Client: The binder covers a surface made mostly of loops, with a short stretch of strand, on a Nudix hydrolase domain-containing protein from Candidatus Magasanikbacteria.

The target sequence is: MTEKDLPKLKYDAGAIVINKKTRAIALIKMHHNVWGFPKGGIKENESTLNAAKREVYEETGIKEVEVIAELPPYQRPNSYKLDERLNINMYIFETDEDDLKPVGYDIAEVKWVAIEDVPATLTMTEDIDFFMEVRHKII

The starting minibinder is: MTIEEKLEIRAKKLEKEYEKWLKENPNASQQERDIRFYELFGVIFQKFLKEAALVKDPEKKARANKFLIALQKKLREKFDIN

Predicted complex (target, then binder):
């Protein structure tokens, strides 16, 4: 790298949300055609867990979750603002809720995706790599 | 023609399309304008990122990524995108 502007680091939280009955995983599609996990920015004075629950609700409509695990964080470029990098704090959630109904305007689509189809559905290589690393914790 | 030059040509076409959309939607909110911008430009940015990831020469790869970041910043500033 001959010349480097260090990207601004933003802290996000999110989750792998598992449907308890089907074991499918909730994925979201953003308006720029990127499929990913529900996640977003951590607010001032907000814990990573509370941010993850809030973002899951906002982006999938799933309100009640059982917290199964806290996962190692991972980093990737922001898919919107390409001059930013994200540090993403992730959880595994399980839910009895089936209905997916995003509350906000920034989500184009949300769906349950079978575990075996998740790597082919995710857009960002870093999201795929992360999923494959933690897949053994998703039973 | 370099991948940067191809991207710039495609971006110029989308600028015209976006300008037309703005004329057709003069009362669009900031949120609606941001969403439309990313719907149009996001696809070519993601395609370029995938192409740049395949570049073997580290200096050429870094140059391509820097070009994309600068182009997106220029377009976000031009169209007042958040």
């Amino acid at each position: 790298m001959t010349e480097k502007d260090l990207p601004k680091l933003k802290y996000d939280a999110g989750a792998i949300v598992i449907n308890k009955k089907t074991r499918a995983i909730a994925l979201i599609k953003m308006h720029h055609n990127v499929w990913g996990f529900p996640k977003g920015g951590i607010k001032e004075n907000e814990s990573t867990l509370n941010a993850a629950k809030r973002e899951v609700y906002e982006e999938t409509g799933i309100k009640e979750v059982e917290v199964i695990a806290e996962l190692p964080p991972y980093q990737r470029p922001n898919s919107y603002k390409l001059d930013e990098r994200l540090n993403i704090n992730m959880y595994i959630f399980e839910t009895d809720e089936d209905d997916l109904k995003p509350v906000g305007y920034d989500i184009a689509e949300v769906k349950w995706v079978a575990i075996e189809d998740v790597p082919a559905t995710l857009t960002m290589t870093e999201d795929i790599d992360f999923f494959m690393e933690v897949r053994h914790k998703i039973i | 023609m370099t991948i940067e030059e191809k991207l710039e040509i495609r971006a110029k076409k989308l600028e015209k399309e976006y300008e037309k959309w703005l004329k057709e939607n003069p009362n669009a909110s900031q949120q609606e304008r941001d969403i439309r911008f990313y719907e149009l430009f996001g696809v070519i940015f993601q395609k370029f990122l995938k192409e740049a990831a395949l570049v073997k020469d580290p200096e050429k790869k870094a140059r391509a990524n820097k070009f994309l970041i600068a182009l997106q910043k220029k377009l976000r500033e031009k169209f007042d995108i958040n």

Consultant: Binder helix 2 runs past the target's H31, V34, Y80 and Y105, while helix 3 meets the loop from Y80 to D83. All structures and binding effects here come from computation, not measurement.

Client: How does binding shift, if at all, with E39→K, A62→V and L68→R?

Consultant: It is predicted to shift downward, with no reliable pose. On helix 2, E39 rests against the target's H31; on helix 3, L68 touches the target's L82 and A62 has no steady contact. Arginine may suit that leucine poorly, but the mutations can't be separated.

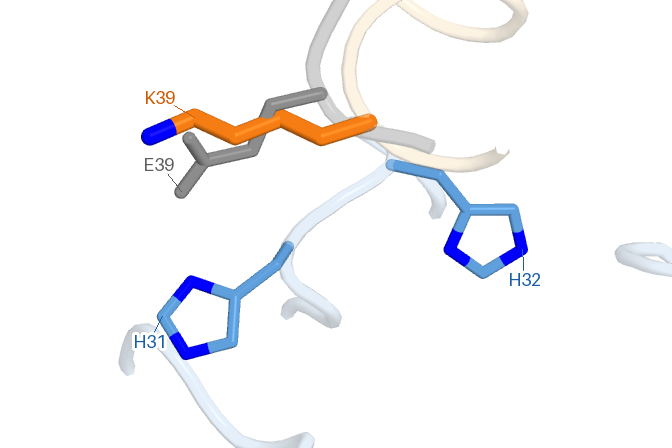
E39→K beside target H31 and H32, with the old side chain gray, the new one orange and target residues blue. Here and below, any dashes link polar atoms that lie close in one sampled model; the description keeps to bonds found in a majority of the models.

Client: Do I35→K, Q46→E and F48→Y weaken binding?

Consultant: Yes, greatly, in the prediction, and the pose becomes uncertain. All are on helix 2. I35 lies against the target's H31 and Y105, while Q46 touches its V34 and hydrogen-bonds to its S79 backbone. F48 has no steady contact. Adding charge at those contact sites may be costly.

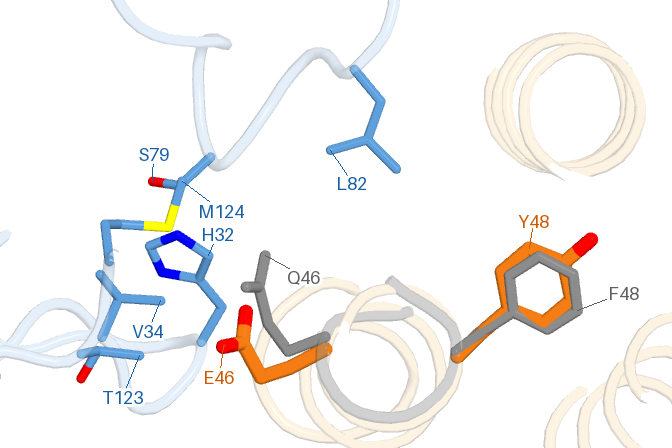
Q46→E and F48→Y, laid onto the earlier pose, with target H32, V34, S79, L82, T123 and M124.

Client: What is the impact of Q46→L, I69→W and Q72→E?

Consultant: Predicted binding strength decreases sharply, leaving no dependable pose. On helix 3, I69 touches the target's L82 and D83, and Q72 hydrogen-bonds to the backbone of its Y80 and L82. Leucine and glutamate lack glutamine's side-chain hydrogen-bond donor, and tryptophan may crowd the loop.

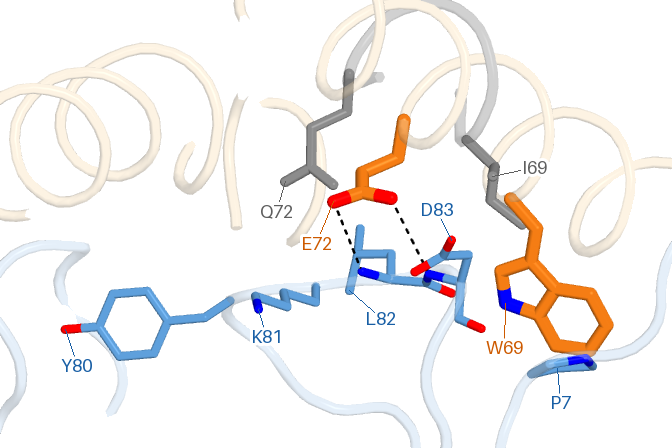
Q72→E and I69→W near target P7, Y80, K81, L82 and D83.

Client: Is Q31→Y likely to strengthen binding?

Consultant: No, it probably weakens it greatly. Q31, on helix 2, leans on the target's Y105 and hydrogen-bonds to it. With tyrosine the binder has no trustworthy placement, suggesting that a bulky ring can't replace the flexible amide.

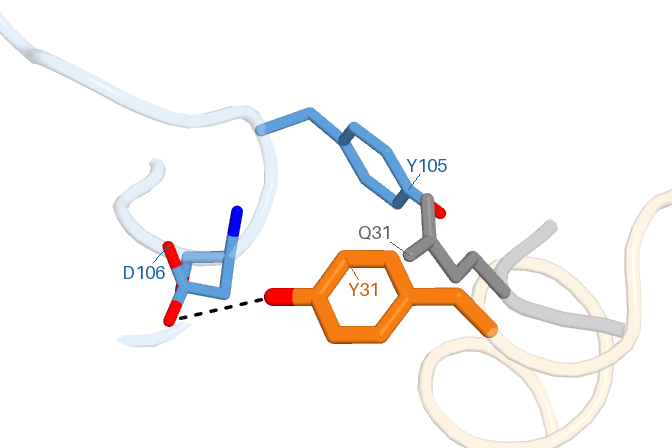
Q31→Y beside target Y105 and D106.

Client: Would the binder bind better or worse after Y18→H, F41→W and A52→S?

Consultant: Much better, as modelled, so this becomes the current lead. Position 18 on helix 1 and position 52 on helix 2 have no steady contact before or after. Neither does F41 on helix 2, but the larger W41 grazes the target's L82. The binder's F45 gains the target's V34 and M124, and its Q46 trades V34 for a hydrogen bond to the target's N33 backbone. Tryptophan may reseat the helix, though this design doesn't isolate it.

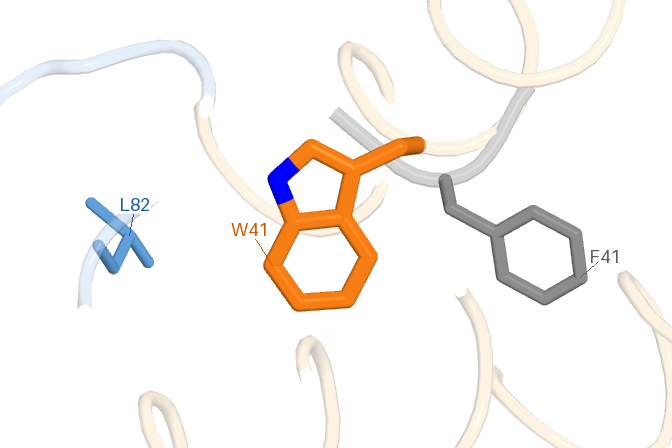
F41→W beside target L82.

Client: Do Y38→F, Q72→M and R76→V represent an improvement?

Consultant: No, a large predicted regression, without a credible pose. In the current lead, Y38 on helix 2 lies against the target's Y80 and hydrogen-bonds to its backbone. R76 on helix 3 touches the target's K81 and forms a salt bridge with its D83. These mutations strip away the hydroxyl, Q72's amide and the charge together, plausibly releasing that loop.

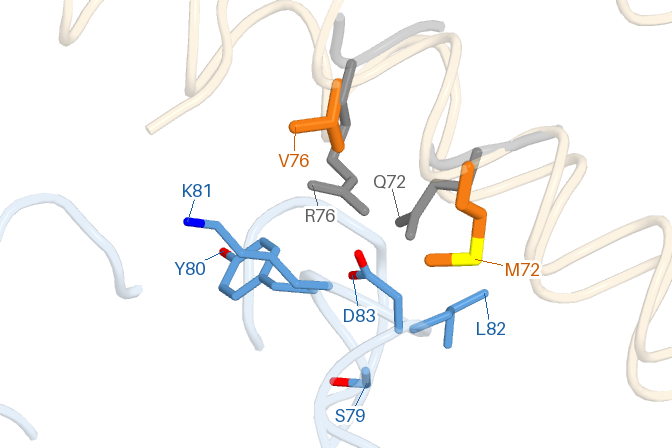
Q72→M and R76→V, laid onto the earlier pose, with target S79 through D83.

Client: How does binding shift with I35→L, Y38→N and Q72→Y?

Consultant: Steeply downward, by prediction, and the placement is uncertain. Leucine reshapes the side chain against the target's H31, asparagine removes the ring against its Y80, and tyrosine replaces the amide that holds its backbone. Any could contribute.

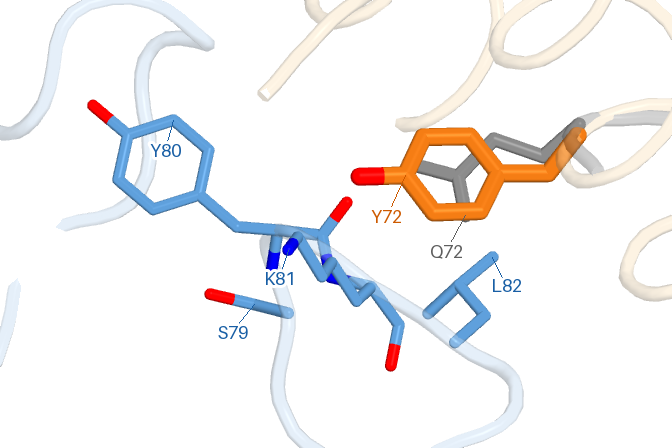
Q72→Y, laid onto the earlier pose, with target S79 through L82.

Client: Do G42→N, L49→N and Q72→S weaken binding?

Consultant: Yes, a large loss is predicted, with no settled pose. On helix 2, G42 brushes the target's H32 and L49 its T123. Asparagine may crowd the first site and be too polar for the second, while serine may be too short for Q72's hydrogen bonds.

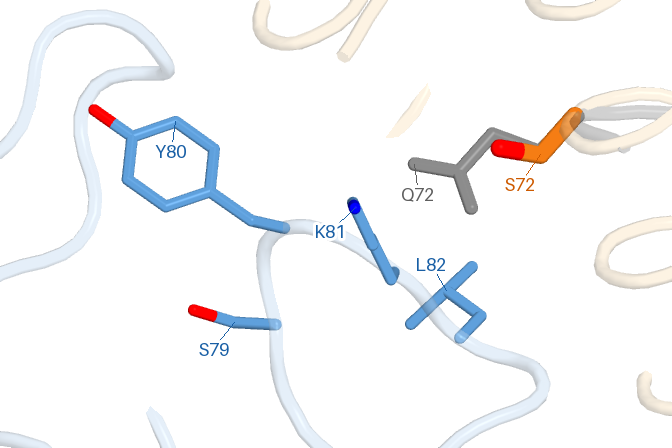
Q72→S, laid onto the earlier pose, with target S79 through L82.

Client: What is the impact of E77→D?

Consultant: Predicted binding strength is essentially unaffected. This helix 3 position keeps its charge, and neither side chain steadily touches the target.

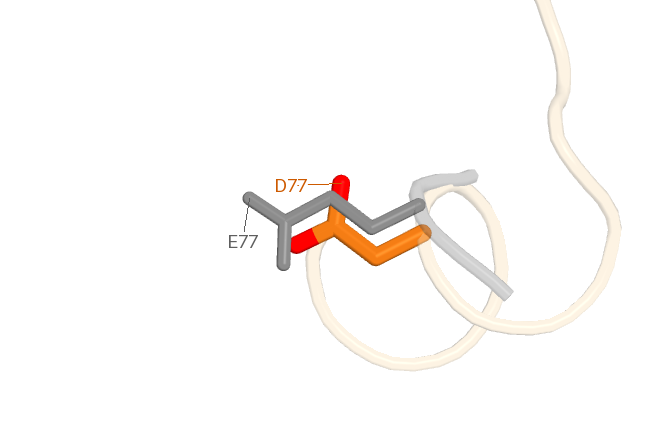
E77→D, with no target residue close enough to draw.

Client: Is E59→A likely to strengthen binding?

Consultant: No, probably neutral. The mutation removes a charge from helix 3, but there is no steady target contact before or after.

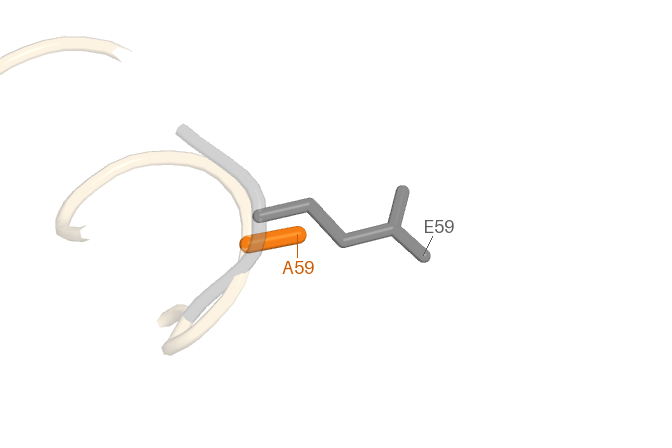
E59→A, with no target residue within drawing range.

Client: Would binding be better or worse after S52→A, Q72→N and E77→D?

Consultant: Neither; it is expected to be similar, so the current lead stays. N72 keeps the backbone hydrogen bonds to the target's Y80 and L82, while positions 52 and 77 still lack steady contacts. Helix 2 changes partners: F45 loses the target's V34 and M124, Q46 swaps its N33 hydrogen bond for contact with H32 and V34, and V43 also meets H32.

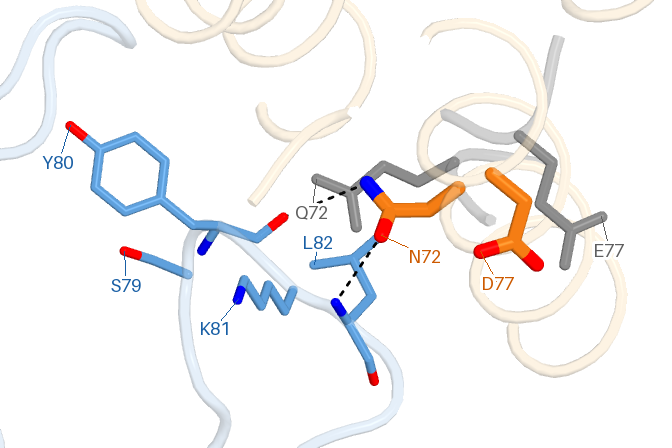
Q72→N and E77→D, with target S79 through L82.

Client: Does E4→P represent an improvement?

Consultant: No, a predicted regression. Neither residue steadily touches the target, so contacts don't explain it. Proline may disturb the start of helix 1.

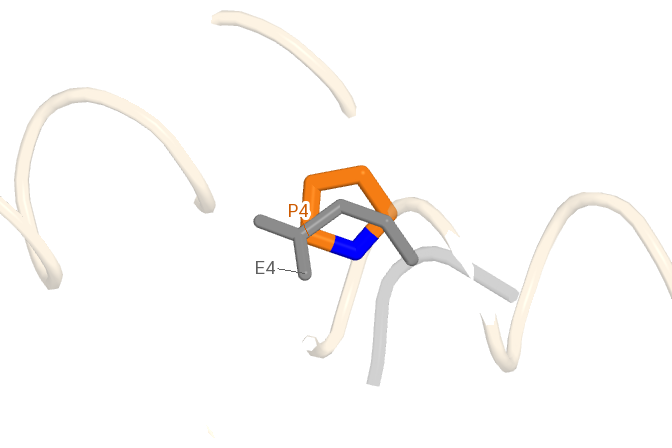
E4→P, with no target residue near enough to show.

Client: How does binding shift with Q72→N alone?

Consultant: It is predicted to shift upward, making this the current lead. Like glutamine, asparagine touches the target's L82 and hydrogen-bonds to the Y80 and L82 backbone. The contacts don't explain the gain, though a shorter amide may hold the same bonds with less flexibility. Its earlier companions, S52→A and E77→D, may have masked the benefit.

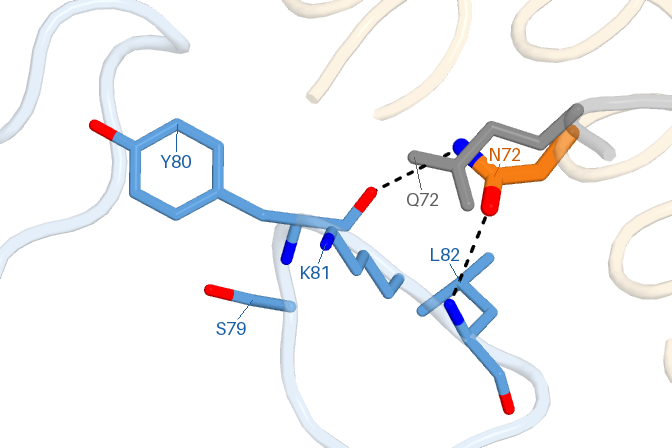
Q72→N beside target S79 through L82.

Client: Does W41→F weaken binding?

Consultant: Yes, severely, according to the prediction. W41 lightly touches the target's H32, S79 and L82, whereas phenylalanine makes no steady contact. The binder's F45 also loses the target's V34, L82 and M124. This suggests that the larger ring supports F45's packing and contributed to the earlier large gain.

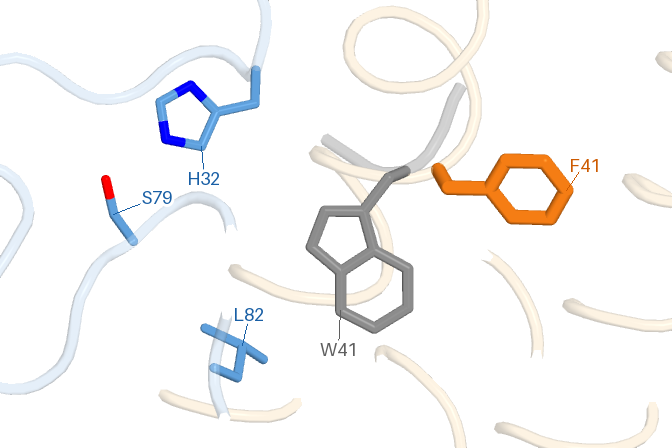
W41→F near target H32, S79 and L82.

Client: What is the impact of E15→I, W21→F and E59→A?

Consultant: Computed binding strength is about the same. Positions 15 and 21 on helix 1, like 59 on helix 3, have no steady target contact in either design.

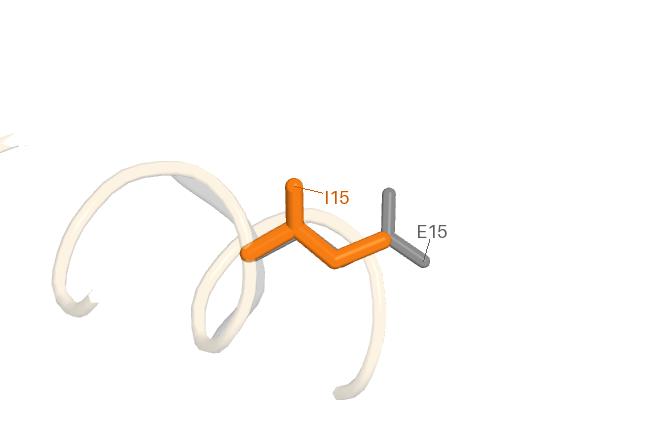
E15→I, with no target residue close enough to draw.

Client: Is I35→V likely to strengthen binding?

Consultant: No, probably neutral, and it isn't carried forward. Valine keeps isoleucine's contact with the target's H31 and adds Y105. Both are branched and nonpolar, which seems sufficient here.

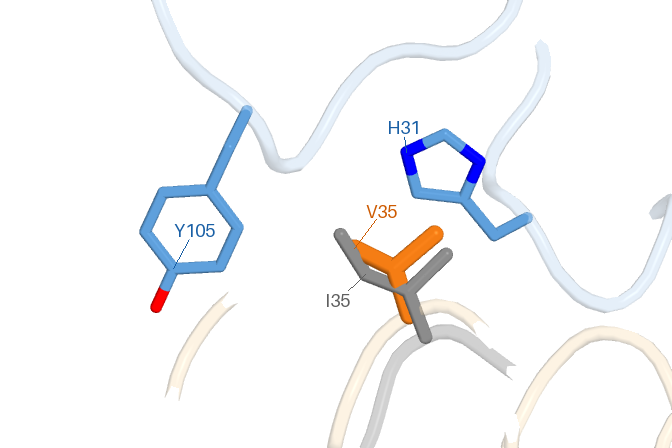
I35→V beside target H31 and Y105.

Client: Which design is best overall?

Consultant: The one carrying Y18→H, F41→W, A52→S and Q72→N. It has a confidently modelled interface and is predicted to bind far better than the start.

Its sequence is: MTIEEKLEIRAKKLEKEHEKWLKENPNASQQERDIRFYELWGVIFQKFLKESALVKDPEKKARANKFLIALNKKLREKFDIN

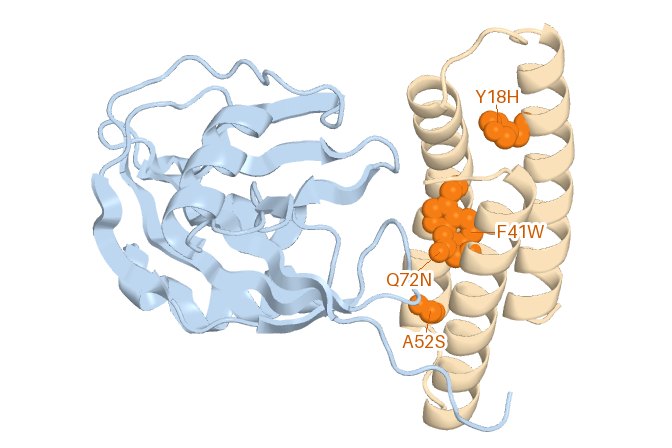
The final complex, with the target pale blue, the binder pale orange and side chains that differ from the start as orange spheres.

Client: What does this target want from a binder?

Consultant: The predictions favor nonpolar cover for the target's L82 from binder F45, L68 and I69, with F45 also reaching V34 and M124, apparently supported by tryptophan at 41. They favor an amide at 72, preferably asparagine, for the target's Y80 and L82 backbone. The best design also keeps Y38 against Y80, R76 paired with D83, Q46 bonded to the N33 backbone and Q31 against Y105. Isoleucine or valine at 35 suits the target's H31.

Avoid tyrosine at 31, phenylalanine at 41 and proline at 4. Adding charge at nonpolar contacts or removing the polar groups that hold the target's loop also looks unfavorable, though that evidence comes only from combined mutations.